Q: What surface does this nanobody cover on its target, a zinc ribbon domain-containing protein from Alphaproteobacteria?

Target: MSLLCQSCGMPFSRSGLAHGHESDGSPSADYCALCYDGGVFLQPAMKRTSMQHLVMHSFEREGWPNAAAWAATRHIAFLKRWRGTKTPQT

Starting nanobody: QVQLQESGGGLVQPGGSLRLSCAASGDISRFRLLGWYRQSPGKQRELVATIHESGERAHVYSVKGRFTISRENAKNAWYLQMNSLKPEDTGVYYCHARDRRYENSWGQGTQVTVSS

Predicted complex (target, then binder):
Amino acid sequence: MSLLCQSCGMPFSRSGLAHGHESDGSPSADYCALCYDGGVFLQPAMKRTSMQHLVMHSFEREGWPNAAAWAATRHIAFLKRWRGTKTPQT
Amino acid sequence: QVQLQESGGGLVQPGGSLRLSCAASGDISRFRLLGWYRQSPGKQRELVATIHESGERAHVYSVKGRFTISRENAKNAWYLQMNSLKPEDTGVYYCHARDRRYENSWGQGTQVTVSS
């Protein structure tokens, strides 16, 4: 099991974040229930930068300064979902 | 095609509560996933909460402990109970449903405004 959701970058253990499920009903090793279900992403057309902004916004809603929220979301670019996405996606 | 209609939005003071309802035109037991999304001014639409056909619920970090998704299959409806509302919760809330063929249904949205 990964320590972080490989889509949104949130930790499973610290946040109590549930794992998503594969199409056969088994728990996903990599993706959380808010990102993934039934073997597919809930928002499959989402871009990496959009995910970074969503997570930044969530931190800011919890009172984080913008710079700290920005710094906390740089790792998203290297998660399994986003690897190899070098050009803009439509 | 199933049609979805939100209700329960409005203006509320910080710390207040609202209950959003989504009414479906057909049987919701056919859906694998039911949910609520929101779009704040100047921001992209984001997931807020889901309820899976198994009954498993999930909520994003910023609303955990304050918002609760629930469903009533007999009424073809699902709900978002919103407590301890903050100005940052202001936005248009959309109900969402996804069937086993990966087809999505969306409501038209209901405005929630949290302001003193």
């Amino acid at each position: 099991m990964s320590l972080l959701c490989q889509s949104c970058g949130m930790p499973f253990s610290r946040s109590g974040l549930a794992h998503g499920h594969e199409s056969d009903g088994s728990p996903s090793a990599d993706y959380c229930a808010l990102c993934y279900d039934g073997g597919v992403f809930l928002q499959p057309a989402m871009k990496r930068t959009s995910m970074q902004h969503l997570v930044m916004h969530s931190f800011e809603r919890e009172g984080w300064p913008n710079a700290a929220a920005w710094a906390a979301t740089r790792h998203i670019a290297f998660l399994k979902r986003w690897r190899g996405t070098k050009t803009p996606q439509t | 095609q199933v049609q979805l209609q939100e209700s329960g939005g409005g203006l509320v003071q910080p710390g207040g509560s609202l209950r959003l309802s989504c009414a479906a035109s057909g049987d919701i037991s056919r859906f694998r996933l039911l949910g609520w999304y929101r779009q704040s001014p100047g921001k992209q639409r984001e997931l807020v909460a889901t309820i899976h056909e198994s009954g498993e619920r999930a909520h994003v970090y910023s609303v955990k402990g304050r918002f609760t998704i629930s469903r009533e299959n007999a009424k073809n409806a699902w709900y978002l109970q919103m407590n301890s509302l903050k100005p940052e919760d202001t936005g248009v809330y959309y109900c969402h449903a996804r069937d086993r063929r990966y087809e999505n249904s969306w409501g038209q949205g209901t405005q929630v405004t949290v302001s003193s």

A: It covers a loop patch, including L34, D37 and L42, and a helical face running from S50 to E62. The binder's CDR loops meet the loop patch, while its framework lies along the helix. Numbering is sequential along each chain rather than by an antibody scheme. All structures and effects on binding here are computed, not measured.

Q: The binder's R32 in CDR1 forms a salt bridge with the target's D37, and its H52 in CDR2 hydrogen-bonds to the same aspartate. Does R32E with H52N sacrifice binding strength?

A: Yes, predicted strength falls sharply, and no reliable placement emerges. Glutamate plausibly repels D37, though the two edits cannot be separated.

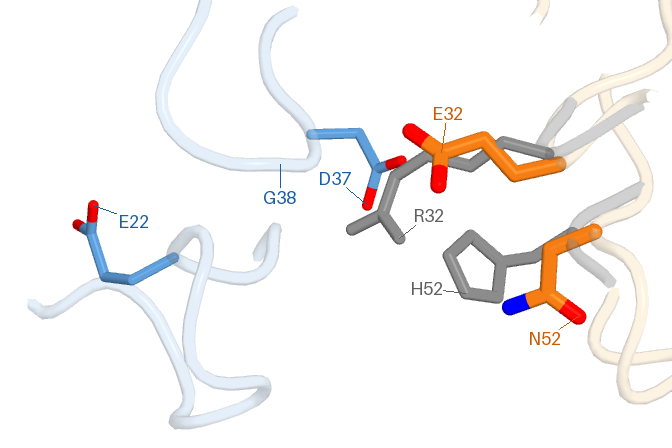
R32E and H52N overlaid on the earlier complex near E22, D37 and G38, with old side chains gray, new ones orange and target residues blue. Throughout, dashed lines are the polar contacts of just the one model drawn; the text follows the consensus of the predictions, so the two can differ.

Q: The next design pairs R32E with E56S in CDR2, where E56 grazes the target's A18 and H21. Would you expect this to destabilise the complex?

A: Yes, it is likely much less stable, with no clear docking position. Charge reversal beside D37 is again the suspect, although E56S may contribute.

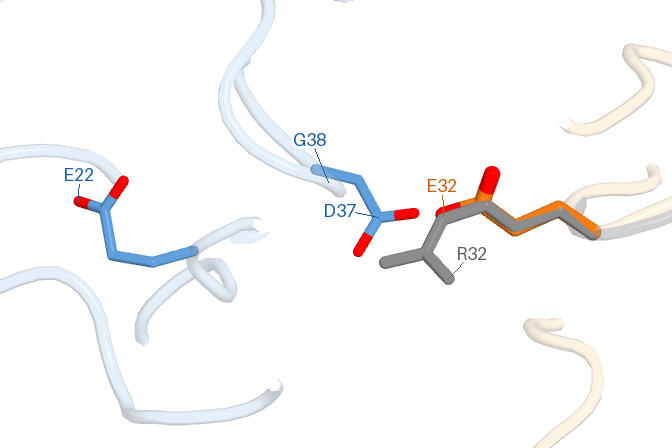
R32E overlaid on the earlier complex near the target's E22, D37 and G38.

Q: Is binding enhanced by R32Y alone, which replaces the arginine bridging to D37?

A: No, predicted binding is diminished, and the placement is uncertain. Tyrosine can donate a hydrogen bond but cannot form a salt bridge, which may explain the loss.

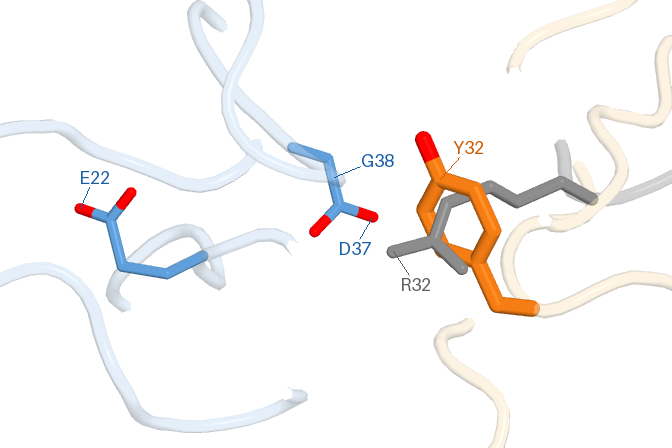
R32Y beside the target's E22, D37 and G38.

Q: The binder's R57 in CDR2 has no consistent contact with the target. Does R57T sacrifice strength?

A: No, predicted strength improves, and this design becomes the current lead. T57 only brushes the target's A18, too little to explain the gain. Removing a long, charged side chain may help the loop settle.

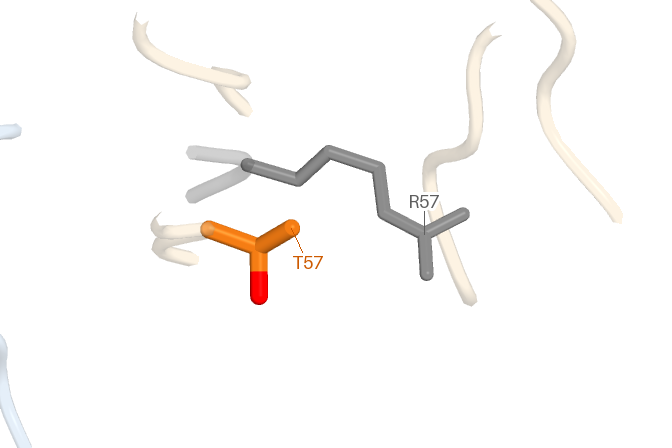
R57T, with no target residue close enough to draw.

Q: With T57 carried forward, R32 still bridges to D37, and R98 in CDR3 rests against the target's L42. Would you expect R32H with R98W to destabilise the complex?

A: Yes, the predicted destabilisation is large, and the binder finds no convincing position. Histidine is shorter and mostly neutral, and tryptophan is bulky. Losing either arginine near the acidic D37 could be responsible.

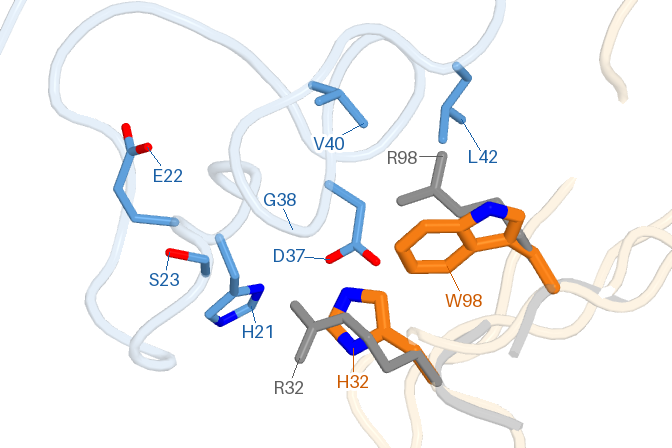
R32H and R98W overlaid on the earlier complex near the target's D37, V40 and L42.

Q: The binder's L33 in CDR1 and R98 both lean on the target's L42. Is binding enhanced by L33Q with R98Y?

A: No, it is predicted to be greatly diminished, with no dependable arrangement. Glutamine brings a polar group to a hydrophobic contact, and tyrosine replaces a flexible cation with a rigid ring. Either might disturb the fit.

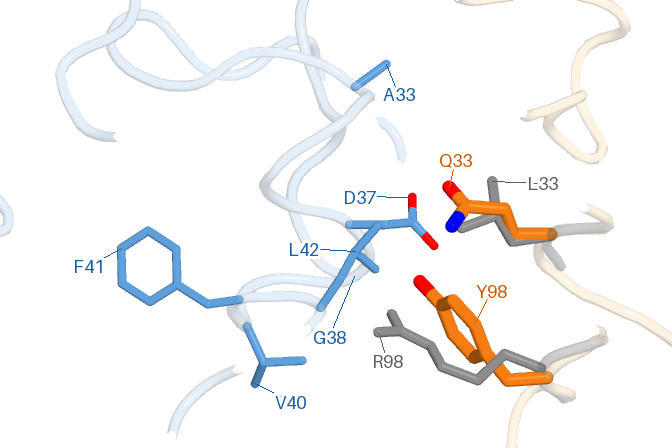
L33Q and R98Y overlaid on the earlier complex near the target's D37, F41 and L42.

Q: In the current lead, H52 touches the target's H21 and hydrogen-bonds to D37. Y102 in CDR3 lies against the target's G38 and hydrogen-bonds to its backbone. Does H52Y with Y102H sacrifice strength?

A: Yes, predicted strength drops steeply, and the docking is unresolved. Tyrosine may be too large for the space between H21 and D37, but the share due to Y102H is unknown.

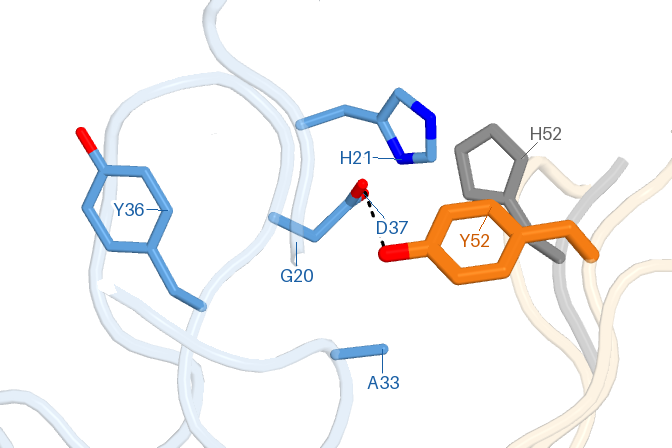
H52Y near the target's H21, Y36 and D37.

Q: Would you expect R98M alone, changing the binder residue against L42, to destabilise the complex?

A: Yes, it is likely to be strongly destabilised, without a trustworthy placement. Methionine is long and could suit a leucine neighbour, so the result suggests that arginine's charged tip matters as well.

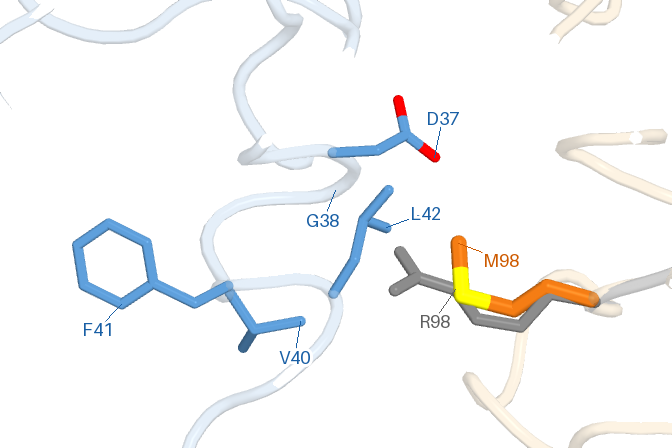
R98M overlaid on the earlier complex near the target's D37, F41 and L42.

Q: Is binding enhanced by R98T with Y102R, changing the CDR3 residues that meet L42 and G38?

A: No, predicted binding is diminished. T98 makes no lasting contact, and the binder's E56 loses its contact with A18. R102 keeps the hydrogen bond to the G38 backbone and lies against the target's V40. Threonine seems too short to reach L42.

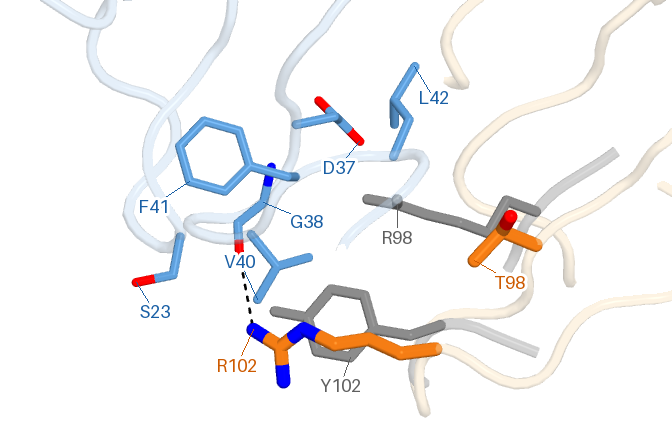
R98T and Y102R near the target's D37, G38, V40 and L42.

Q: In CDR1, R32 pairs with D37 and L33 contacts L42. Does R32L with L33W sacrifice strength?

A: Yes, the predicted loss is large, and no clear binding arrangement remains. Leucine cannot make the salt bridge, and tryptophan may crowd L42. Their effects are not separable.

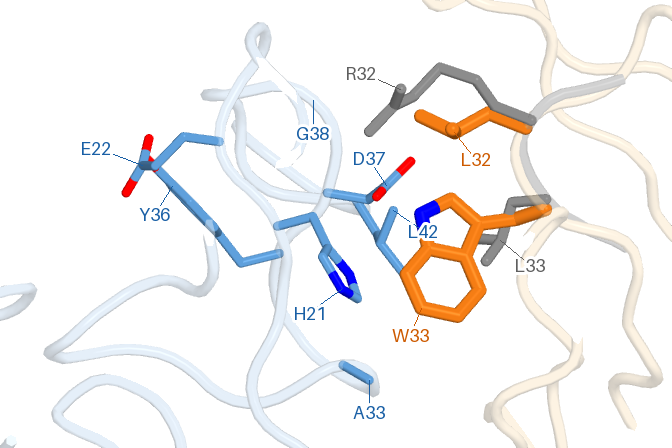
R32L and L33W overlaid on the earlier complex near the target's D37 and L42.

Q: Would you expect R98T by itself, at the L42 contact, to destabilise the complex?

A: Yes, the complex is likely far less stable, and its geometry is uncertain. The loss was smaller with Y102R present, so a nearby arginine may partly replace the missing positive charge.

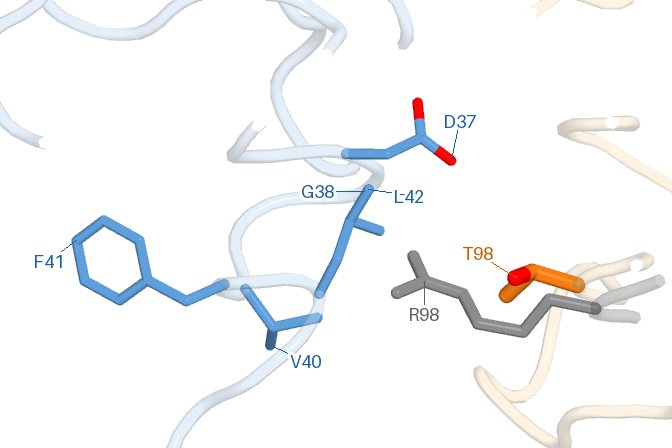
R98T near the target's D37, F41 and L42.

Q: The binder's T50 in CDR2 skims the target's A33 and L34, while H52 meets H21 and D37. Is binding enhanced by T50F with H52D?

A: No, predicted binding is much diminished, with no credible placement. Aspartate would put a negative charge next to D37, and phenylalanine may not fit in threonine's space. Either could account for it.

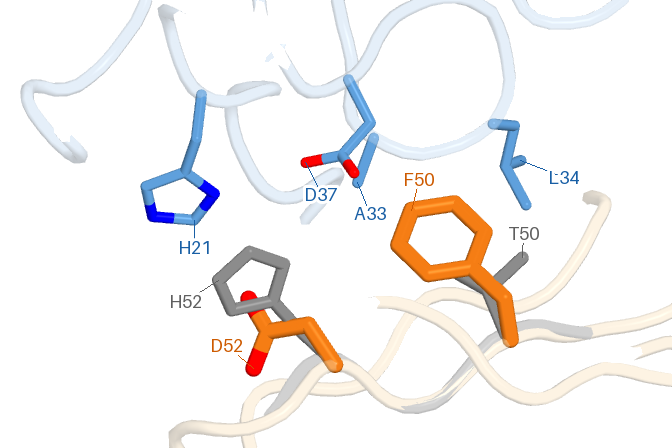
T50F and H52D overlaid on the earlier complex near the target's H21, A33, L34 and D37.

Q: The binder's H59 in CDR2 makes only light contact with L34. Does H59M sacrifice strength?

A: Yes, predicted strength is reduced. M59 brushes the target's G16 and L34, but the binder's V60 leaves L34, its Y61 leaves F59, and its K86 loses a salt bridge with E62. The edit appears to shift the neighbouring framework.

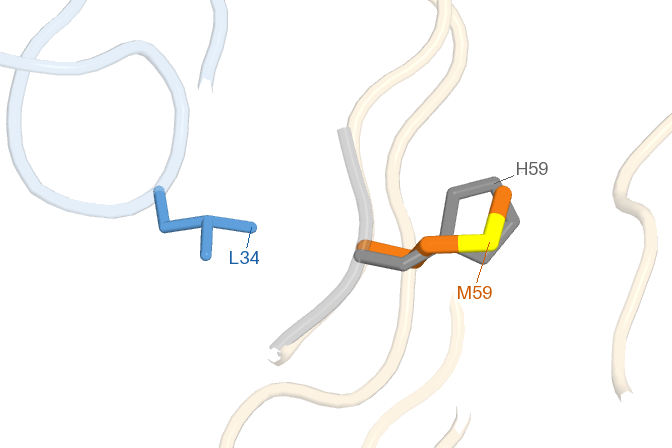
H59M beside the target's L34.

Q: The binder's E53 in CDR2 has no regular target contact, and Y102 touches G38 and bonds to its backbone. Would you expect E53I with Y102N to destabilise the complex?

A: No, the complex is likely stabilised, and this becomes the current lead. I53 makes no regular contact either, while N102 retains the backbone hydrogen bond. The binder's R32 and L33 now press against D37, H52 hydrogen-bonds to H21 instead of D37, and V60 loses L34. Removing a negative charge near an acidic patch may help, as may a smaller residue at 102, but neither edit can be credited alone.

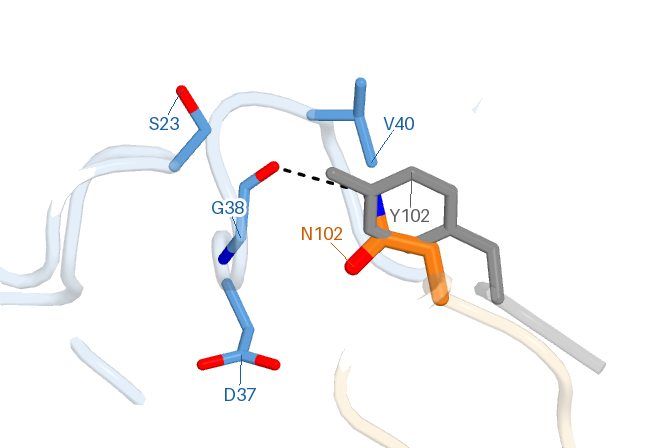
Y102N near the target's S23, D37, G38 and V40.

Q: With I53 and N102 also carried forward, R32 both lies against D37 and forms its salt bridge. Is binding enhanced by R32K?

A: No, predicted binding is greatly diminished. K32 keeps the salt bridge but not the close packing. The binder also loses the H52 hydrogen bond to H21 and a salt bridge that R98 makes with D37 in the current lead. Charge alone seems insufficient, and arginine's flat, branched tip may hold the neighbouring contacts in place.

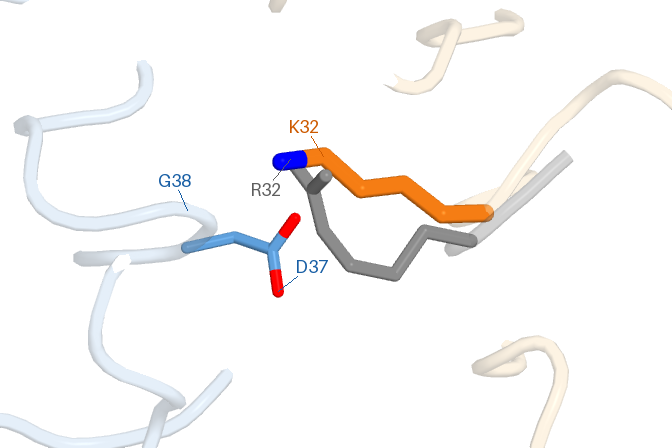
R32K beside the target's D37 and G38.

Q: The binder's T57 just reaches the target's A18. Does T57M sacrifice strength?

A: No, predicted strength is about the same, and the current lead keeps T57. M57 touches A18 just as lightly. The earlier gain here may therefore owe more to removing arginine than to adding threonine.

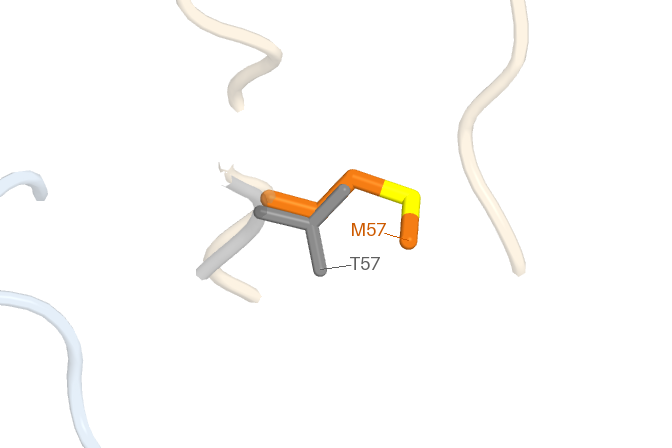
T57M, with no target residue close enough to draw.

Q: L33 contacts both D37 and L42, while R98 bridges to D37 and rests on L42. Would you expect L33M with R98E to destabilise the complex?

A: Yes, the predicted destabilisation is severe, leaving no reliable docking position. Glutamate would face D37 with a like charge, a plausible cause, although L33M is not tested separately.

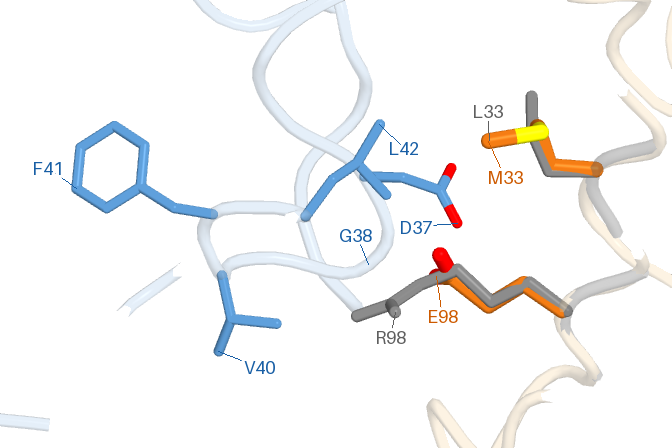
L33M and R98E overlaid on the earlier complex near the target's D37, F41 and L42.

Q: Which design is best overall?

A: The one carrying E53I, R57T and Y102N. Its predicted binding is far better than the starting nanobody's, with moderate confidence in the modelled interface.

Final nanobody: QVQLQESGGGLVQPGGSLRLSCAASGDISRFRLLGWYRQSPGKQRELVATIHISGETAHVYSVKGRFTISRENAKNAWYLQMNSLKPEDTGVYYCHARDRRNENSWGQGTQVTVSS

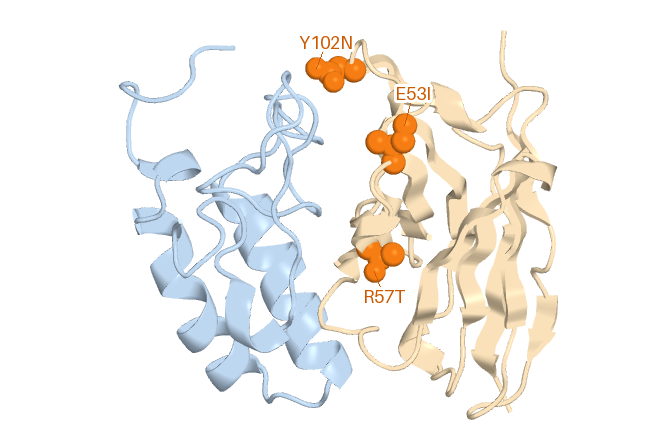
The final complex, with the target pale blue, the binder pale orange and the changed side chains as orange spheres.

Q: What does this target want from a binder?

A: The predictions favor arginines at binder positions 32 and 98, both pairing with the target's D37, with R98 also covering L42. They favor keeping hydrophobic L33 against D37 and L42, and H52 beside H21, although those two are only changed in combination. H59 is preferred to methionine. Position 102 bonds to the G38 backbone with several side chains, and small, polar asparagine serves in the best design. Uncharged residues suit the peripheral positions 53 and 57.

The framework supplies the rest of the modelled interface, untested by edits. The binder's E46 and K86 form salt bridges with the target's R61 and E62, its L47 covers L34, and its Y61 lies against M10, F59 and E62.

The predictions disfavor replacing either key arginine, even with lysine at 32. Designs that place acidic residues near D37, or bulky aromatics at 33, 50, 52 or 98, also fare poorly, though each of those carries a second edit.